# Tuning a minibinder against a gamma-glutamylcyclotransferase family protein

The target was a gamma-glutamylcyclotransferase family protein from Gammaproteobacteria.

Target sequence: MNHLHQAIQRCPRVAVYGTLKHGHRNHHWLNGADMLGQDRLTGITLYDLGPYPGAKLTPSTGVTVEVYAINAEQLARLDQLEGYFHHAPSQGLYNRTTLPTQYGDAWCYIYNPAVEQGSLMDSGEW

Starting binder: MSEEEIREIEEKADRLVDETAEAARKGNRPEAFQKLGELIRAVWKLPKERREPFVEKLREAQEDVPEVLASIIINRAEALL

This is the structural model for those sequences.
């Protein structure tokens, strides 16, 4: 829990682009979190993986995200859902990094496995 | 979807369950998560009622997988299937 409290002290927000968005199947993992608003991030590229999307940390014309204020307990739950390993971030299902948003910096999950260019979502909307 | 197409997907999914677990057991997290992604995408093509058995098969295959890794694998499959 110590690394989670440090992560939240550094950045108490998450930007989500997929199944965690309002009205999507995993939104309940954010229960209790206040939505700060919507933003469009040009520092990530969105890929359609079928039942879920993945983002790569590469420039794009924009990916629509929802930004939420979260606490350490909520971040811990999201890390478990997304398969983030604090001690080996590149070996998890997703890594995460901070990205600027109009609401401040936010943690954003970045998909580690390879993606096919044919799955690129130019719209940035999942 | 024909029953033959369903059977072919299910046979592939069975192999992916084993491959995911074997990679996880060896501690090869990148391979385990790649195989998990392939498994989820394959199972997603099945009618909904055919999907749940694969979550249970994956859970049963996690013996000797480190607990934290096994938990992440199962939680991801449950959330998406």
């Amino acid at each position: 829990m110590n690394h989670l409290h440090q992560a939240i002290q550094r950045c108490p927000r998450v930007a989500v682009y997929g199944t965690l968005k309002h009205g999507h199947r995993n939104h309940h993992w954010l229960n209790g979190a206040d939505m700060l608003g919507q933003d469009r991030l040009t520092g990530i590229t969105l890929y359609d993986l079928g039942p879920y999307p993945g983002a790569k940390l590469t420039p794009s014309t924009g990916v629509t995200v929802e930004v939420y204020a979260i606490n350490a307990e909520q971040l811990a739950r999201l890390d478990q859902l997304e398969g983030y390993f604090h001690h080996a971030p590149s070996q998890g299902l997703y890594n995460r990094t901070t990205l600027p948003t109009q609401y401040g910096d936010a943690w954003c999950y970045i998909y580690n496995p390879a993606v096919e260019q044919g799955s690129l979502m130019d719209s940035g909307e999942w | 979807m024909s029953e033959e197409e369903i059977r072919e997907i299910e046979e592939k999914a069975d192999r992916l369950v084993d491959e995911t677990a074997e990679a996880a057991r060896k501690g090869n997290r990148p391979e385990a998560f790649q195989k998990l992604g392939e498994l989820i995408r394959a199972v997603w093509k099945l009618p909904k009622e055919r999907r749940e058995p694969f979550v249970e098969k994956l859970r049963e295959a996690q013996e000797d997988v480190p607990e934290v890794l096994a938990s992440i694998i199962i939680n991801r499959a449950e959330a998406l299937l």

All structures and binding effects described here were predicted, and none were measured.

## Around the target's Phe85

The first mutant, R29L in the binder's helix 2, was expected to leave affinity about unchanged. Leucine lay against the target's Phe85 and Gln91 just as arginine had, suggesting that the charge mattered little. The starting design remained the baseline.

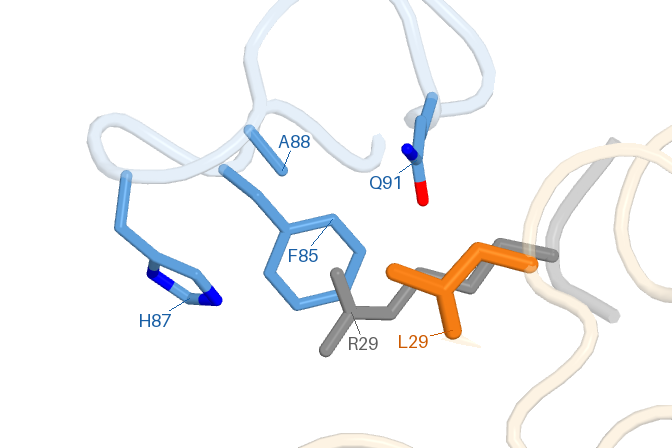
R29L near target Phe85 and Gln91, with the old side chain in gray, the new one in orange and target residues in blue. Each close-up shows one of several predicted models, with close polar atoms joined by dashes; some don't hold up in repeat predictions, and the text doesn't count them.

I72L, in helix 4, was expected to reduce affinity. Ile72 had rested against the target's Phe85, but with leucine the complex could not be modelled reliably. The two side chains are isomers, so the position of the branch may have mattered.

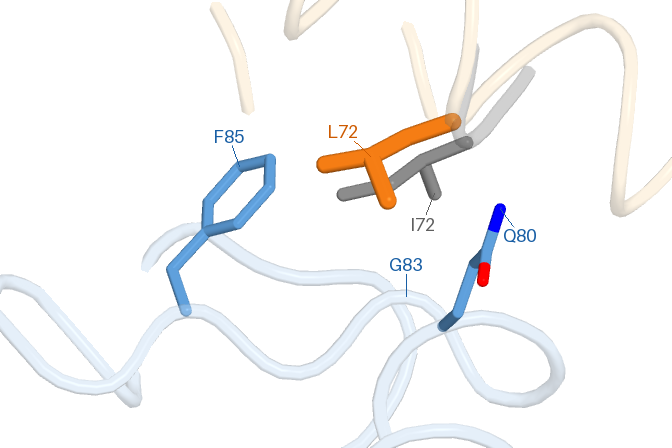
I72L beside target Gln80, Gly83 and Phe85.

For R29F, predicted affinity held steady. Phenylalanine also met the target's Phe85 and Gln91, and bringing two aromatic rings together offered no evident advantage.

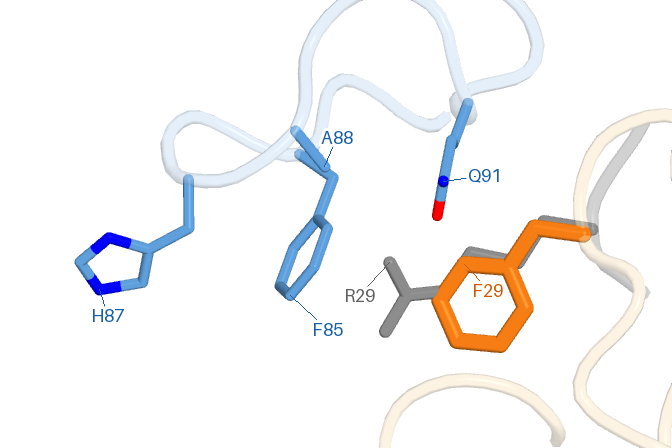
R29F near target Phe85, His87, Ala88 and Gln91.

## The facing sides of helices 2 and 4

G37K, in helix 2, was expected to reduce affinity. Gly37 had only grazed the target's Tyr52, and the lysine mutant had no dependable placement on the target. There may have been too little room for a long, charged side chain.

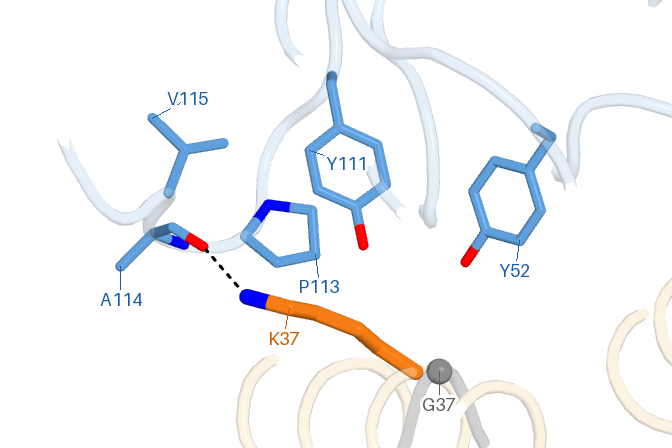
G37K near target Tyr52, Tyr111 and Pro113.

F33R, a turn earlier in that helix, was expected to enhance affinity greatly and became the baseline. Phenylalanine had nestled against the target's Phe85, Gly92 and Leu93. Arginine kept Leu93, reached Asn112 and Pro113, and hydrogen-bonded to the target backbone at Ser90 and Gly92, a natural role for its guanidinium group.

Other contacts shifted too. The binder's Gln34 gained a hydrogen bond to the backbone of target Ala114, while its Arg76 lost one to target Tyr94 and met Tyr52. The benefit may have come partly from this wider resettling.

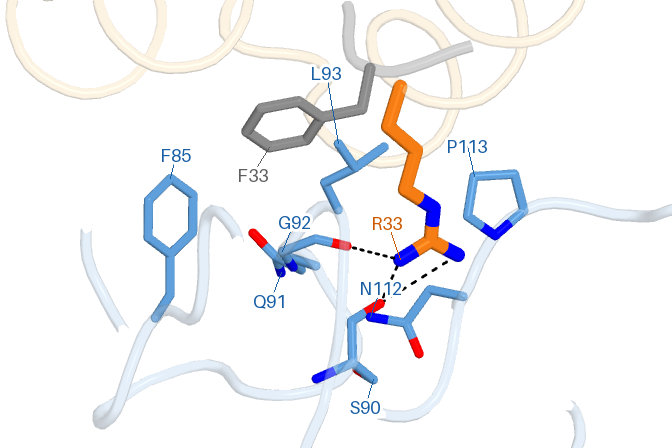
F33R among target Phe85, Ser90, Gly92, Leu93, Asn112 and Pro113.

With R76H, in helix 4, a large reduction in affinity was expected. Arg76 had lain against the target's Tyr52 and Leu93, hydrogen-bonded to the Leu81 backbone and formed a salt bridge with Glu82. Histidine, shorter and usually neutral, still touched all of these but lost the salt bridge, the likely cause of the drop.

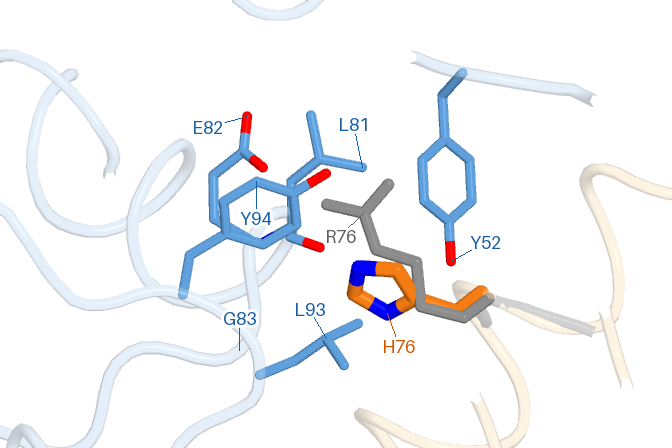
R76H beside target Tyr52, Leu81, Glu82 and Leu93.

R33L was expected to enhance affinity and was carried forward. Leucine gave up arginine's hydrogen bonds and its reach to the target's Asn112 and Pro113, touching only Gly92 and Leu93. Those bonds were apparently dispensable. A compact hydrophobic group may have been cheaper to bury than a charge, though the contacts alone did not explain the gain.

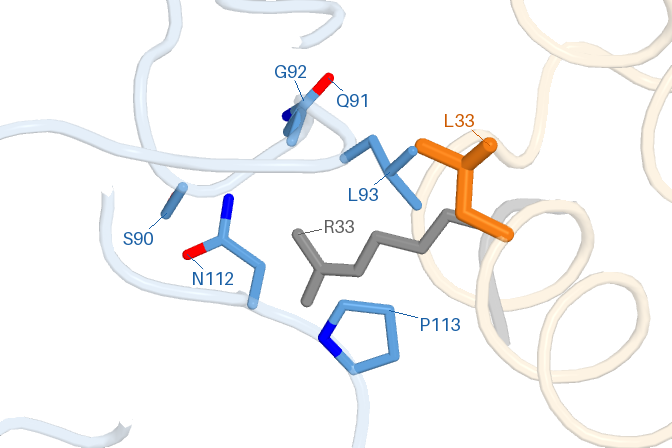
R33L near target Gly92, Leu93, Asn112 and Pro113.

L36F, in helix 2, was expected to reduce affinity sharply. Leu36 had made no lasting contact with the target, yet phenylalanine left the binding arrangement uncertain. The larger ring might have disturbed the binder's own packing.

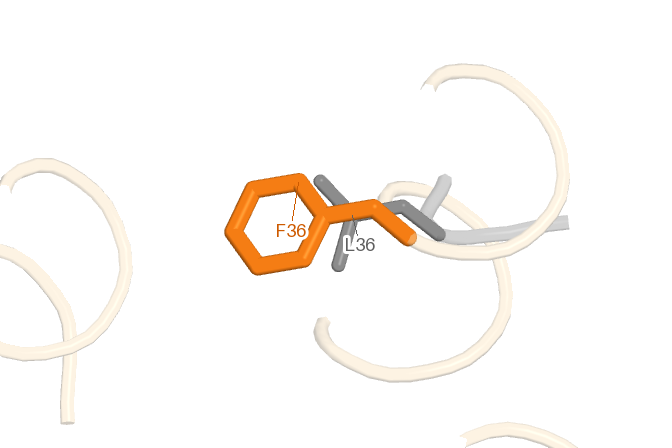
L36F, with no target residue close enough to be drawn.

The double mutant L33F+I72V was expected to reduce affinity greatly. Phe33 added the target's Phe85 to leucine's contacts, while the smaller Val72 kept target Gly83 and Phe85 but no longer reached Leu93. Some contacts formed elsewhere, but the binder lost Gln34's hydrogen bond to target Ala114 and Arg41's salt bridge with target Glu116. Neither substitution could be blamed alone, and both were dropped.

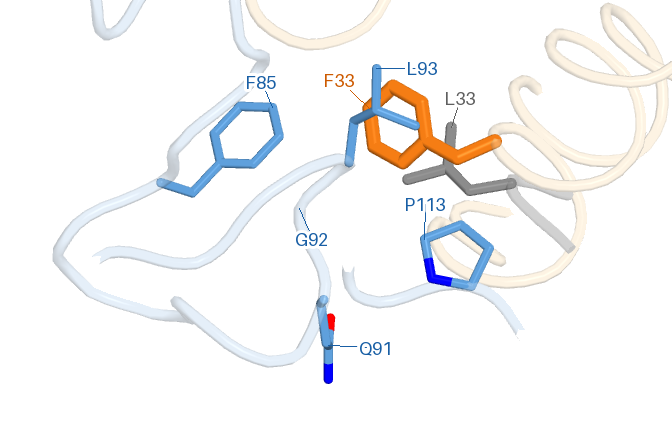
L33F near target Phe85, Gly92 and Leu93.

## The scaffold and the site at target Glu82

L58A, in helix 3, was expected to enhance affinity and joined Leu33 in the baseline. Neither leucine nor alanine engaged the target consistently, and the only contact change was that the binder's Ile40 left target Tyr52. This did not explain the gain, though a smaller side chain could have let the helices settle differently.

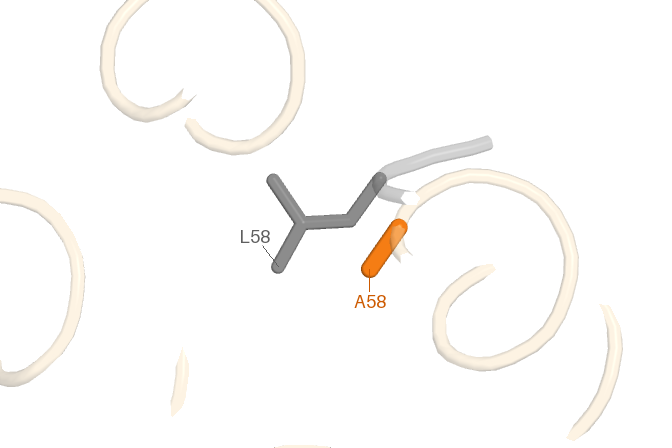
L58A, with no target residue within drawing range.

Tried again on this baseline, R76H was expected to reduce affinity steeply. Histidine hydrogen-bonded to the target's Tyr52 and retained the Leu81 and Leu93 contacts, but the Glu82 salt bridge was gone. The binder's Arg41 also lost its packing against target Glu116. A new hydrogen bond seemed a poor replacement for the charge pair.

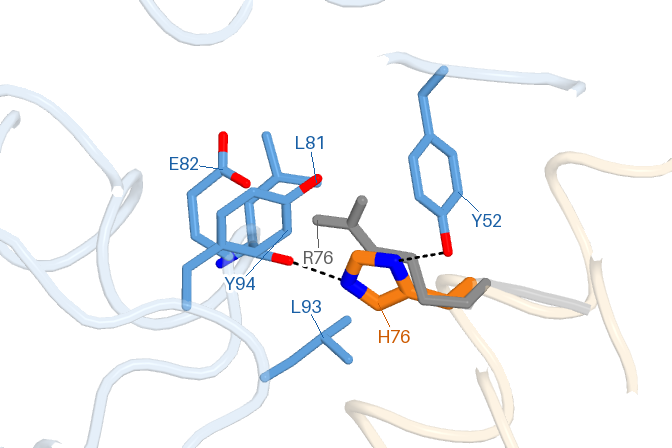
R76H with target Tyr52, Leu81, Glu82 and Leu93.

M1P, in the binder's N-terminal loop, made no appreciable difference to expected affinity and was not kept. Neither residue had a persistent partner on the target.

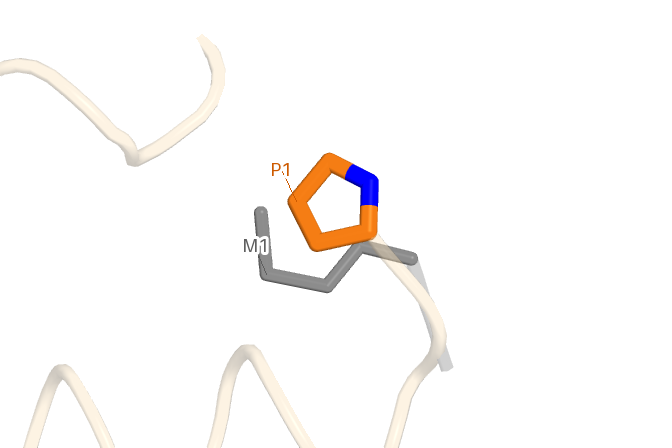
M1P, with no target residue near enough to show.

R76M was expected to reduce affinity by a wide margin. Methionine preserved the packing against target Tyr52 and Leu93, but made neither the Glu82 salt bridge nor the Leu81 hydrogen bond. The binder's Arg41, Ile72 and Ala79 also lost some packing. A long, flexible side chain was apparently insufficient without the charged tip.

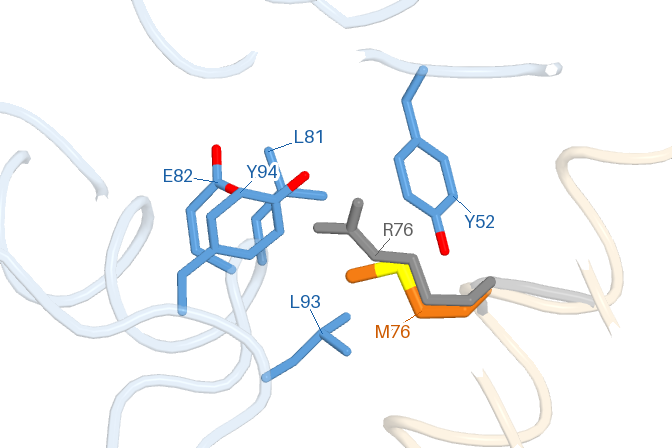
R76M beside target Tyr52, Leu81, Glu82 and Leu93.

For R29F+R76H, predicted affinity fell substantially. Phe29 kept the target's Phe85 but lost Gln91, to which Arg29 had hydrogen-bonded in this baseline. His76 again bonded to target Tyr52 and lacked the salt bridge. Since R76H alone had caused a large drop on the same baseline, it probably accounted for much of this one.

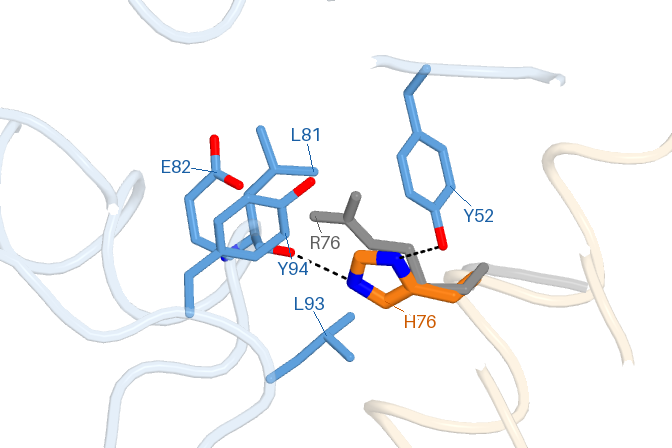
R76H near target Tyr52, Glu82, Leu93 and Tyr94.

## Along helix 2

R41M was expected to leave affinity much as it was. Methionine exchanged arginine's salt bridge with target Glu116 for hydrophobic contact with target Leu49. Meanwhile, the binder's Ile40 regained target Tyr52 and its Pro30 lost target Gln91. These changes may have roughly cancelled.

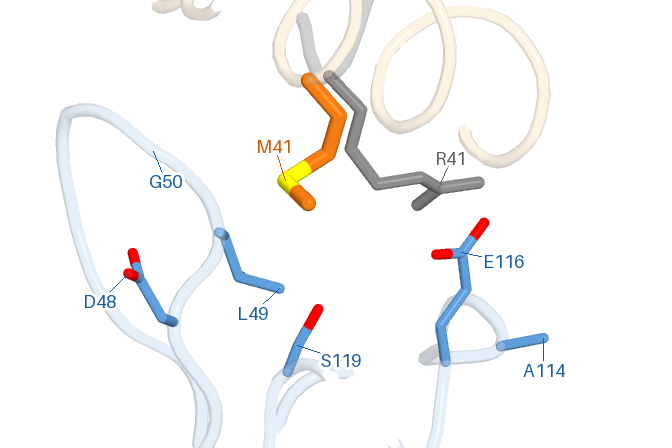
R41M near target Leu49, Ala114 and Glu116.

R41L was also predicted to be neutral for affinity. Leucine made the same switch from target Glu116 to Leu49, and Ile40 again met target Tyr52. Unlike the salt bridge at binder position 76, this one appeared replaceable. The baseline kept Arg41.

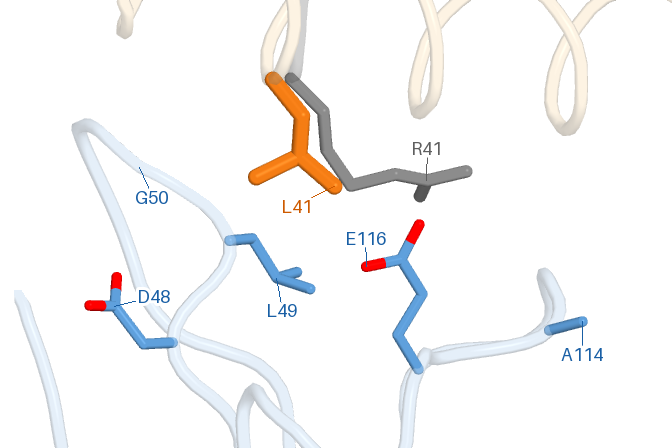
R41L near target Leu49, Gly50 and Glu116.

K12R+L33F was expected to enhance affinity, and both substitutions entered the baseline. Position 12, in helix 1, had no sustained target contact with either side chain. Phe33 extended leucine's contacts with target Gly92 and Leu93 to Phe85 and Gln91, and the binder's Ile40 recovered target Tyr52.

The ring's broader coverage may have helped, but neither substitution was isolated on this baseline. Phenylalanine had also fared worse than arginine or leucine in the starting background, so its value may have depended on the rest of the binder.

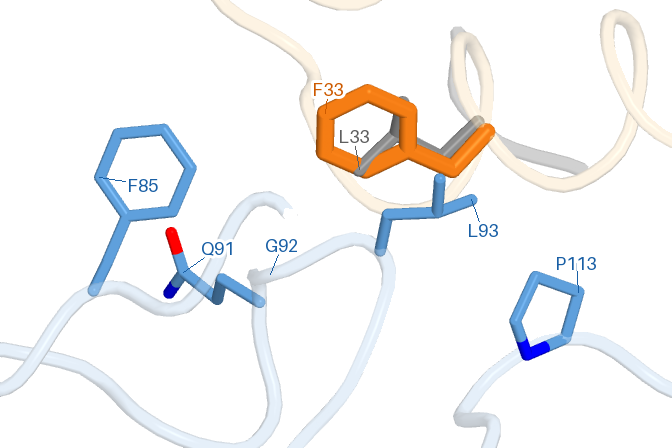
L33F among target Phe85, Gln91, Gly92 and Leu93.

L36K was expected to reduce affinity severely. Leu36 had only brushed the target's Leu93, and with lysine no trustworthy model of the complex emerged. As with phenylalanine here, the substitution may have upset the packing that supported helix 2.

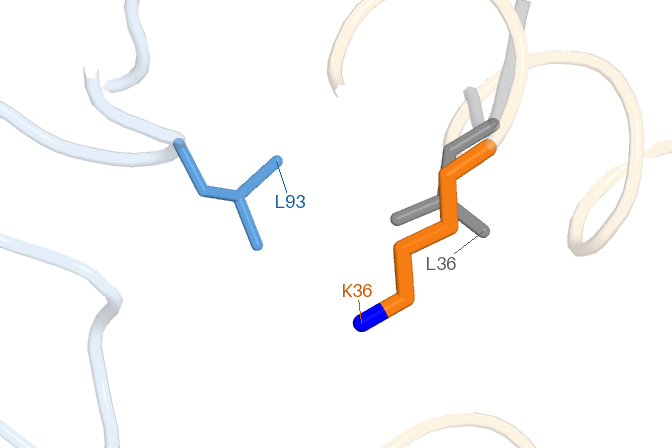
L36K near target Leu93.

## The whole interface

The best design was the baseline reached with K12R+L33F: MSEEEIREIEERADRLVDETAEAARKGNRPEAFQKLGELIRAVWKLPKERREPFVEKAREAQEDVPEVLASIIINRAEALL

Its interface was modelled with confidence, and its predicted affinity was far above that of the start. Because position 33 had returned to phenylalanine, the net change was only K12R+L58A. Neither residue held a steady contact with the target, which suggested an indirect benefit.

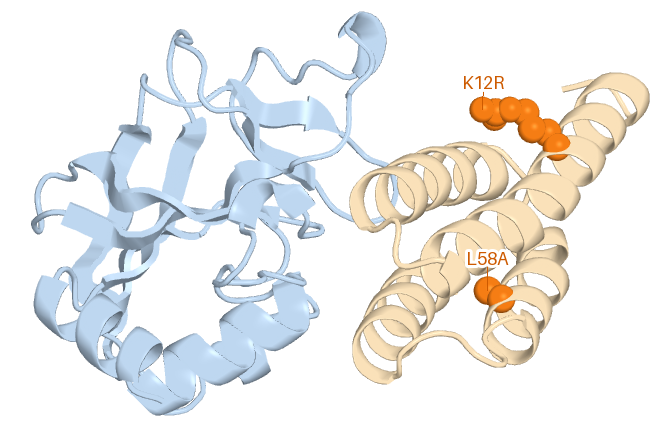
The final complex, with the target in pale blue, the binder in pale orange and the K12R and L58A side chains as orange spheres.

The predictions favored a binder that presented helices 2 and 4 to the target. The clearest requirement was arginine at binder position 76, paired with target Glu82 and lying against Tyr52 and Leu93. Histidine and methionine were poor substitutes. Isoleucine was preferred to leucine at position 72, beside target Phe85. At position 33, the best designs placed leucine or phenylalanine over target Gly92 and Leu93. The binder's Ile40, Trp44, Ala79 and Leu80 formed a hydrophobic cover around target Pro51, although none of them was varied.

There was more freedom at binder position 29, which accepted arginine, leucine or phenylalanine, and at 41, which took either a salt bridge or a hydrophobic contact. The predictions also favored keeping two binder residues that hardly met the target, Leu36 and Gly37, and avoiding lysine at either position or an aromatic ring at 36.